# Changing a minibinder against a Staphylococcus sporulation control protein

Target, sporulation control protein from Staphylococcus: MLDKILTSLKVGELTVDTRLEKADFKADETVSGKVILKGGNEDEEVSRIRLTLLEPKEGSNENKDFDESDKVLQMYEIKSEQVVEKAQTVEKPFEFRLANFDLDKDTNALVLRTHITIGDGKDSEDEAEIRIQ

Starting binder: SEEETAQKIFDKFEKQVKELPGDDAILTGQKAIYNPKEGDYRFFQWFKLPNGDEITDMNLVPLTEFDKVAAQ

Modelled complex:
Amino acid sequence: MLDKILTSLKVGELTVDTRLEKADFKADETVSGKVILKGGNEDEEVSRIRLTLLEPKEGSNENKDFDESDKVLQMYEIKSEQVVEKAQTVEKPFEFRLANFDLDKDTNALVLRTHITIGDGKDSEDEAEIRIQ
Amino acid sequence: SEEETAQKIFDKFEKQVKELPGDDAILTGQKAIYNPKEGDYRFFQWFKLPNGDEITDMNLVPLTEFDKVAAQ
């Protein structure tokens, strides 16, 4: 029987995954997690890692492509010359203090967007939901 | 004036924001900037790490804690 690649649909590409310590948080908690970079078939330079914490707004501007309806609460950007070697895993921890924000009283979830820049402008993006009780 | 408003926000918010991205990070600058499109203030801090990494940390400044005259 020939073994197959079971989970990867993008052979040879560096991937990003953002993981939170838990899925649900109280409004006065610290949200902790990590960005996980997994190398592909070649060494790749990750020149930028940007974490953006967003408060979604329901239905206020659904007919536009811009993210202007979502409120940016915090942006954390690392510009580096980080090389992720072939098959290497690199982890970058992060935290956000929810008590720092004046959230809408109806807000029950936030979006954490992770955007990385690879090489001369190739991008990879991941999003995670942060539920607030 | 906008310069006076930004300075007041900076002075007040500075007491609330004192996080460093790591023990060795060096704060290289900070600034509160009014965003007229969203009607809010954004507090930027820039850091440099010993390994050459450069960090930009931007936090939304709550208008409820600052003079709303600057939001016009």

All structures and binding effects described here are predicted by computer rather than measured in a laboratory.

## E19R and D53L

Together, E19R and D53L are predicted to weaken binding greatly. In the starting binder, Glu19 in the first helix forms a salt bridge with target Arg97, while Asp53 in the third strand rests against target Ile78 and Ser80. Arginine at 19 may repel Arg97, but the mutant has no reliable pose to inspect.

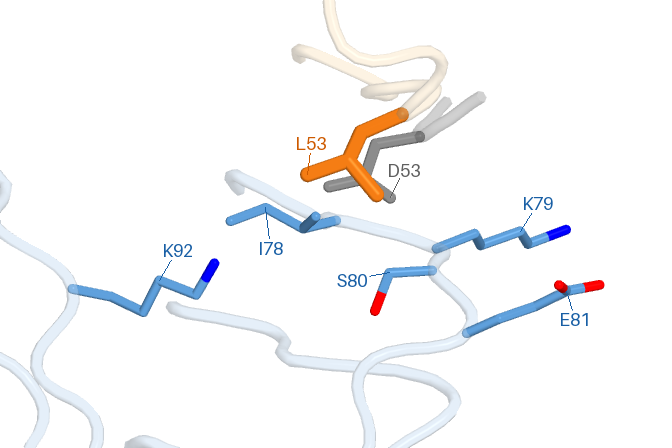
D53L overlaid on the earlier pose, with the old side chain gray, the new one orange, and target residues including Ile78 and Ser80 blue. The close-ups each come from a single predicted structure, whose polar contacts are dashed; the text goes by what most predictions agree on, which may be fewer bonds.

## T56H and N59L

Predicted binding weakens with T56H and N59L. Binder His56 keeps the backbone hydrogen bond to target Glu77 but lies against Lys79 instead of Met75. Binder Leu59 touches target Gln74 and Ala99, yet its nonpolar side chain cannot replace asparagine's hydrogen bond to Gln74. Binder Leu60 and Thr64 also lose their respective contacts with target Lys71 and Asp102.

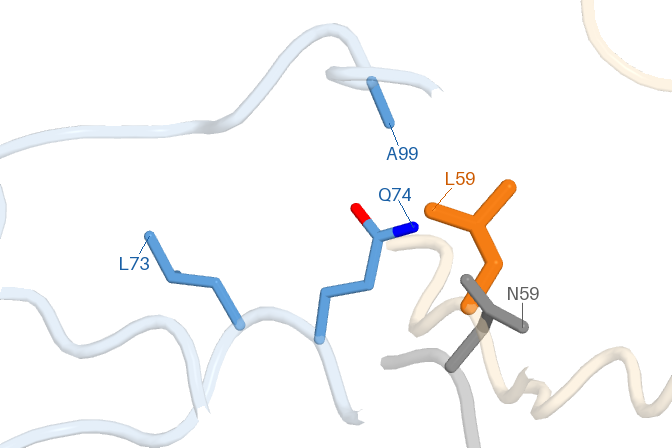
N59L beside target Leu73, Gln74 and Ala99.

## D53Q and M58L

Combining D53Q with M58L sharply weakens predicted binding. Binder Met58 originally lies against target Met75, with their backbones hydrogen-bonded. Branched leucine may fit less easily than flexible methionine, but the pose is uncertain and either change could be responsible.

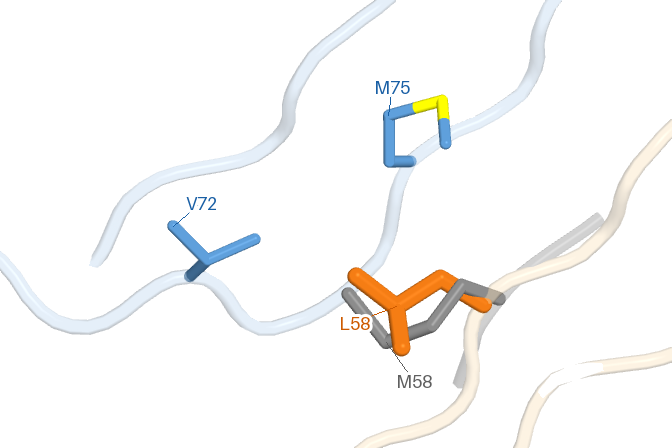
M58L overlaid on the earlier pose, near target Val72 and Met75.

## E19Y and M58H

The mutant carrying E19Y and M58H is predicted to bind far more weakly. Tyrosine removes the charge that pairs with target Arg97, and histidine puts a polar ring where methionine meets target Met75. Both are plausible costs, although no dependable pose confirms them.

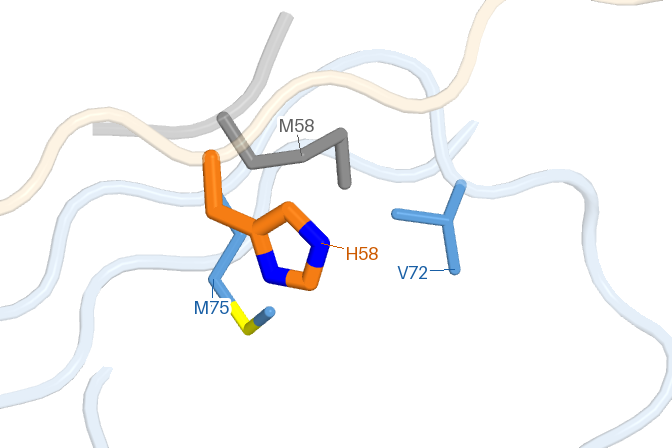
M58H with target Val72 and Met75.

## E54L and M58I

A large drop in predicted binding follows E54L and M58I. Binder Glu54 and Met58 form backbone hydrogen bonds to target Lys79 and Met75, which the new residues could in principle keep. With the mutant's placement unresolved, the contacts do not explain the loss.

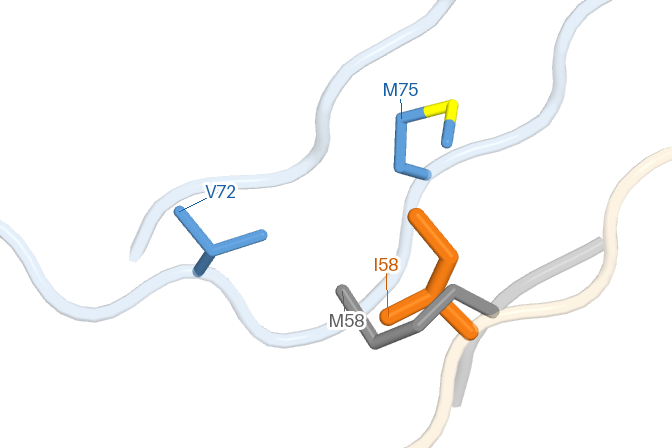
M58I overlaid on the earlier pose, beside target Val72 and Met75.

## E38Q and D53E

E38Q with D53E is predicted to weaken binding severely. Binder Glu38, in a loop, only grazes target Lys57, and glutamate at 53 preserves the negative charge. These mild changes offer no clear reason why the mutant lacks a credible pose.

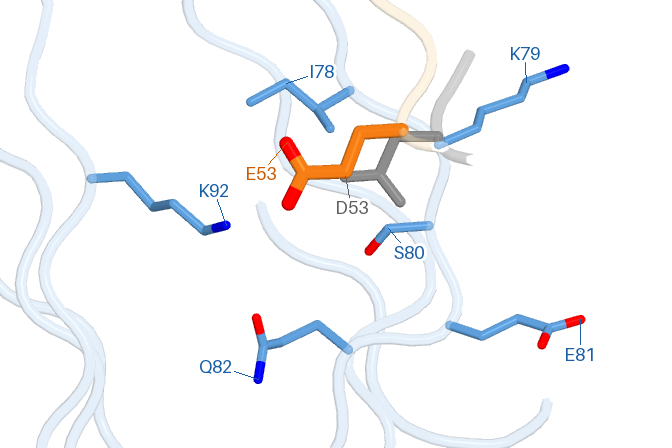
D53E overlaid on the earlier pose, near target Ile78, Ser80 and Lys92.

## D53E and P62W

Pairing D53E with P62W also greatly weakens predicted binding. Binder Pro62 lightly brushes target Asn100 and Asp102. Bulky tryptophan could disturb this end of the third strand, but its effect is not isolated and the pose is unreliable.

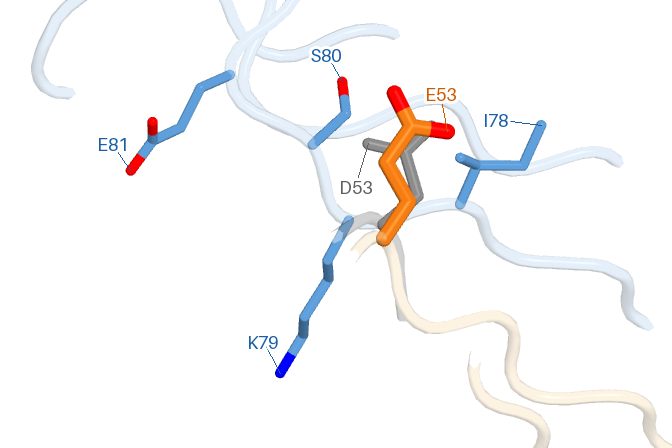
D53E overlaid on the earlier pose, alongside target Ile78 through Glu81.

## E54L and N59T

With E54L and N59T, binding is predicted to be much weaker. Binder Asn59 originally hydrogen-bonds to target Gln74. The shorter threonine may not reach that partner, though the mutant cannot be placed well enough to tell.

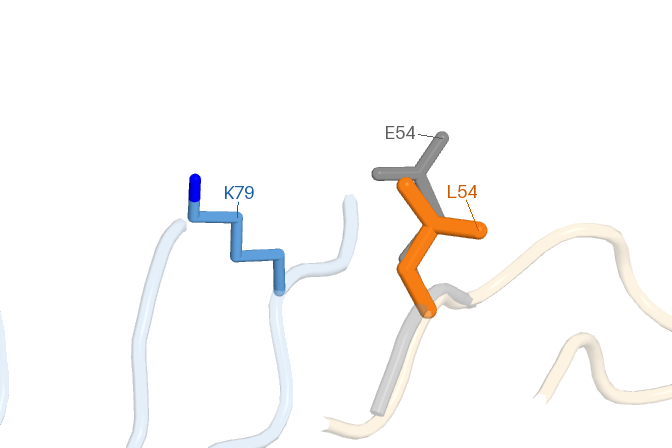
E54L overlaid on the earlier pose, beside target Lys79.

## K37M and E38M

Predicted binding falls steeply with K37M and E38M. Two charged binder loop residues become nonpolar, and no trustworthy pose emerges. Since Lys37 has no stable target contact and Glu38 only a marginal one, direct contacts leave this result unexplained.

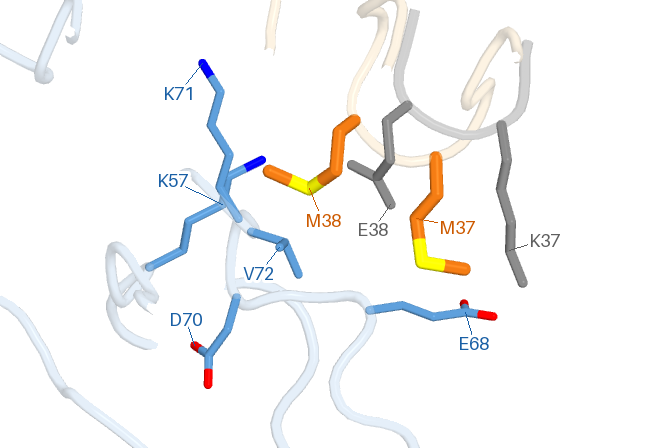
K37M and E38M overlaid on the earlier pose, near target Lys57, Glu68 and Asp70.

## E19K and E54K

The charge reversals E19K and E54K are predicted to weaken binding drastically. The original glutamates sit by target Arg97 and Lys79, so lysines could be repelled at both sites, although the mutant's pose is undetermined. The starting design remains the running best.

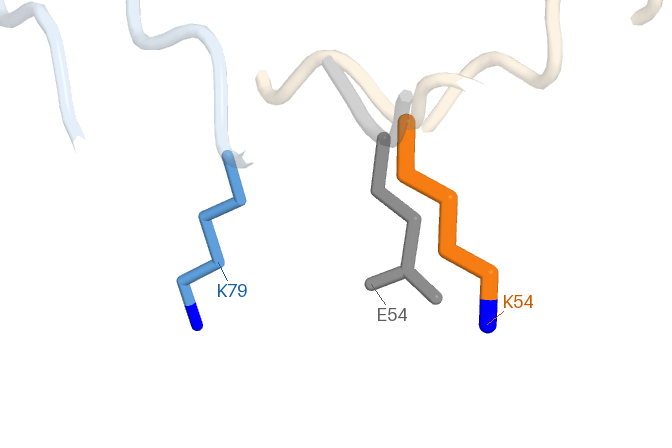
E54K overlaid on the earlier pose, next to target Lys79.

## E38K and D53N

E38K and D53N give far weaker predicted binding. One adds positive charge near target Lys57, and the other neutralizes the acid beside target Ile78 and Ser80. A poorer charge match is possible, but there is no convincing pose in which to check.

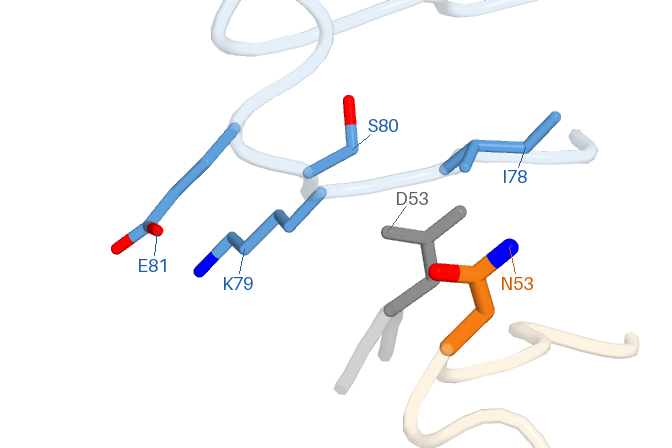
D53N overlaid on the earlier pose, with target Ile78 through Glu81.

## R42Y and D57L

Together, R42Y and D57L are predicted to strengthen binding greatly. Binder Leu57 gives up aspartate's hydrogen bond to target Gln74 but stays against Tyr76. A nonpolar side chain probably suits that aromatic ring better, since burying an acid costs it favorable interactions with water.

Neither arginine nor tyrosine at binder position 42, in the second strand, touches the target steadily, but an indirect effect is possible, so neither change earns sole credit. Elsewhere, binder Asp40 gains a salt bridge with target Lys71, while binder Ile55 loses contact with target Ile78. Both changes enter the running best.

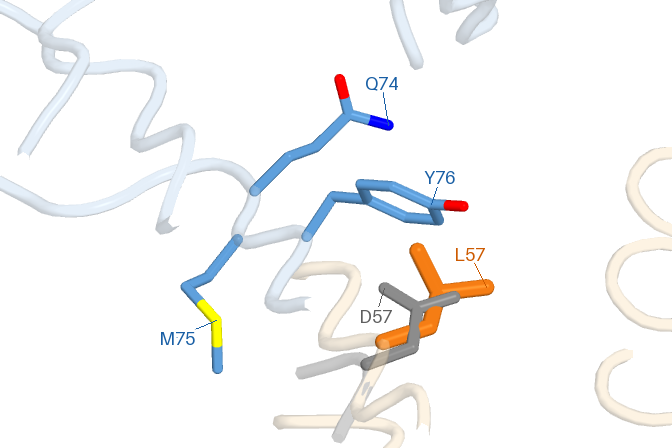
D57L beside target Gln74, Met75 and Tyr76.

## P21Q and D53E

Adding P21Q and D53E strengthens predicted binding. Binder Glu53 keeps the contacts with target Ile78 and Ser80 and, being one carbon longer, reaches Lys92 in a salt bridge. Binder Pro21 has no steady partner in the running best, whereas Gln21 grazes target Tyr76 and Glu95. Along the same helix, Glu19 regains its bridge to target Arg97, and Leu20 meets target Phe96.

Both changes are carried forward. Earlier mutants containing D53E fare poorly, which suggests that the accompanying changes matter.

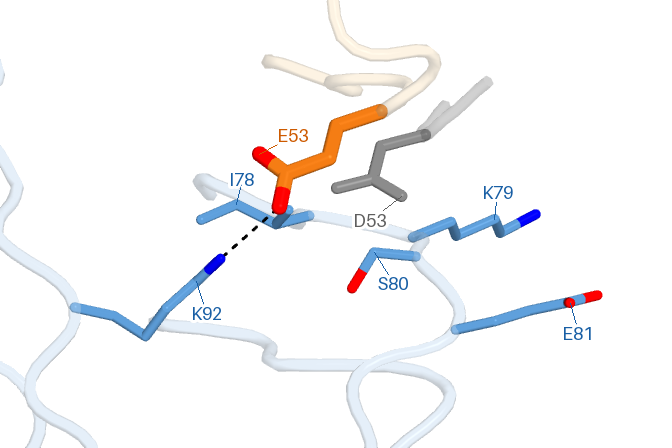
D53E with target Ile78, Ser80 and Lys92.

## L20F and E54I

L20F and E54I leave predicted binding about the same. Binder Phe20 keeps contact with target Glu95 and trades Phe96 for Pro93 and Phe94. Binder Ile54 preserves the backbone bond to target Lys79, so that bond needs no acidic side chain. Binder Pro62 and Glu65 gain contacts with target Phe101 and Asn100, respectively, perhaps offsetting the loss of the Glu19 salt bridge. Neither change is kept.

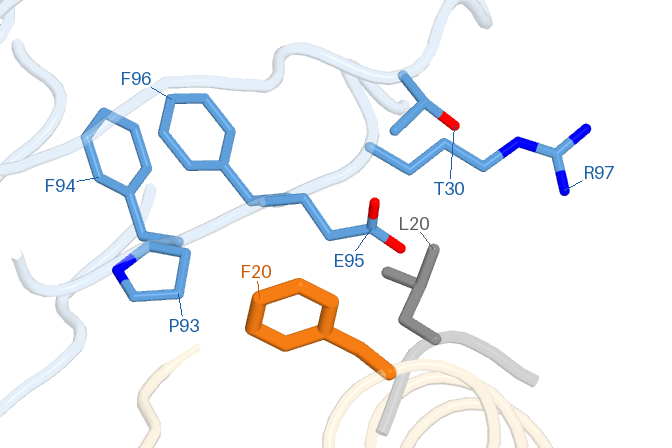
L20F among target Pro93, Phe94, Glu95 and Phe96.

## Q16W and M58Y

Predicted binding is essentially unchanged by Q16W and M58Y. Binder Trp16 retains contact with target Arg97 and adds Ala99. Binder Tyr58 keeps methionine's contacts, touches target Leu73 and hydrogen-bonds to the backbone of Val72. Large rings apparently fit here, but the extra contacts bring no clear benefit, and the running best stands.

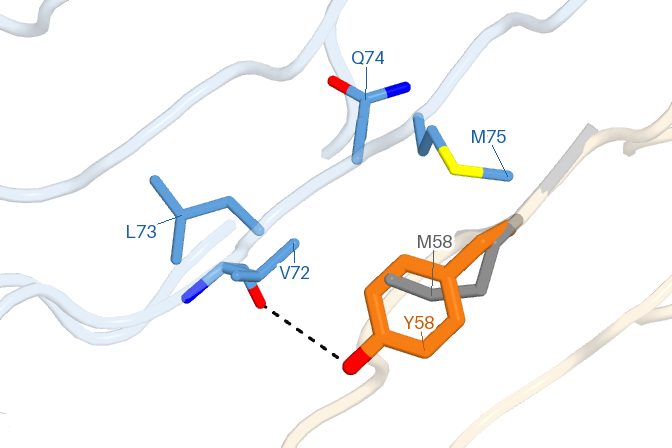
M58Y alongside target Val72 through Met75.

## Q21G and E54K

The combination of Q21G and E54K is predicted to weaken binding greatly. The binder adopts a different pose, in which neither position has a steady partner and the backbone bond to target Lys79 is gone. Flexible glycine may loosen the helix, or the new lysine may repel Lys79.

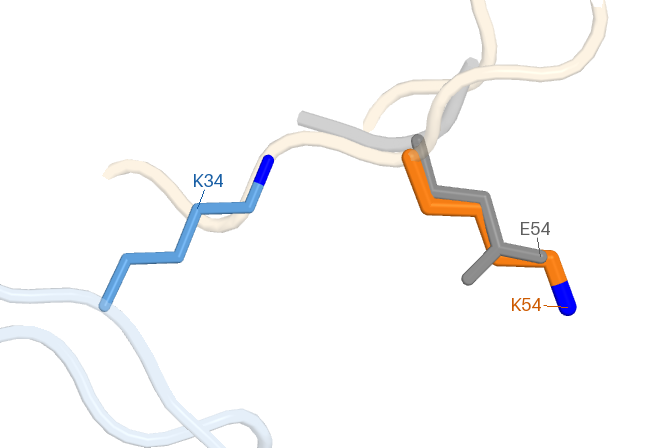
E54K near target Lys34, with the old binder overlaid on the new pose.

## E53Y and T64N

Binding is predicted to weaken with E53Y and T64N. Binder Tyr53 still rests against target Ile78 and Ser80 but has no charge to pair with Lys92. In the binder's second helix, Asn64 only brushes target Asp102, where threonine makes a hydrogen bond. Either loss could contribute.

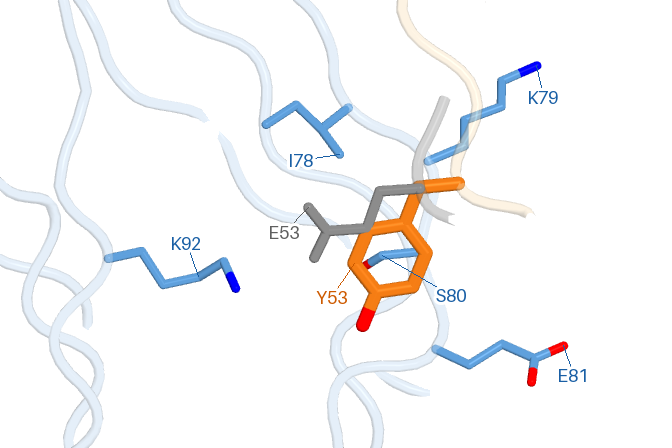
E53Y near target Ile78, Ser80 and Lys92.

## E19K and E53L

E19K with E53L weakens predicted binding. The salt bridges to target Arg97 and Lys92 both disappear, although binder Leu53 still touches target Ile78 and Ser80. Binder Gln16 and Leu20 also lose their respective contacts with target Arg97 and Phe96, suggesting that the first helix is less well seated.

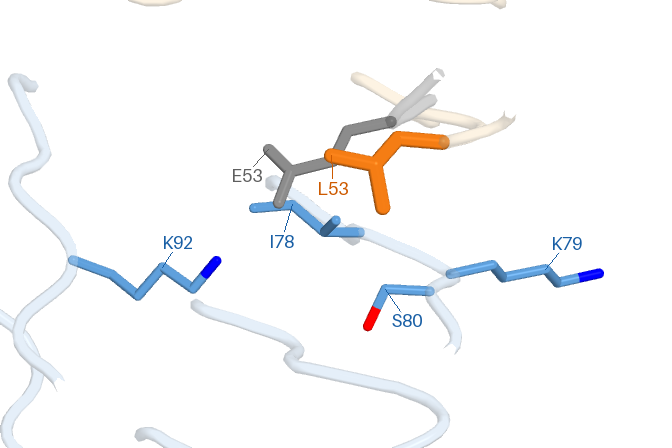
E53L beside target Ile78, Ser80 and Lys92.

## The final design: P21Q, R42Y, D53E and D57L

The overall best carries P21Q, R42Y, D53E and D57L. Its interface is modelled with confidence, and it is predicted to bind much more strongly than the starting design.

Final binder: SEEETAQKIFDKFEKQVKELQGDDAILTGQKAIYNPKEGDYYFFQWFKLPNGEEITLMNLVPLTEFDKVAAQ

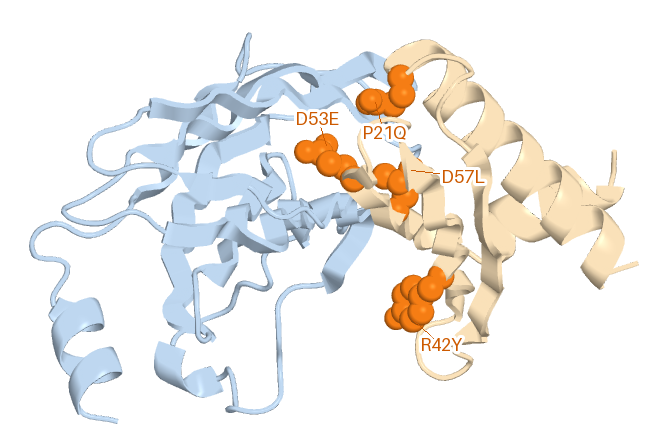
The final complex, with the target pale blue, the binder pale orange and the changed side chains as orange spheres.

## What this target wants from a binder

The predictions favor strand pairing, with backbone hydrogen bonds from binder positions 54, 56, 58 and 60 to target Lys79, Glu77, Met75 and Leu73. Nonpolar side chains cover the middle: binder Ile55 and Leu57 meet target Tyr76, while binder Met58 and Leu60 meet target Met75 and Leu73. Tyrosine at 58 and isoleucine at 54 appear to be tolerated.

Around this core, the favored design places acids at binder positions 19, 40 and 53, opposite target Arg97, Lys71 and Lys92. It also keeps binder Asn59 and Thr64 as hydrogen-bond partners for target Gln74 and Asp102.

Because the changes come in pairs, rules for single positions remain inferences. Within that limit, the predictions argue against positive charge at binder position 19 or 54, an uncharged residue at 53, and replacements that sacrifice the hydrogen bonds at 59 and 64.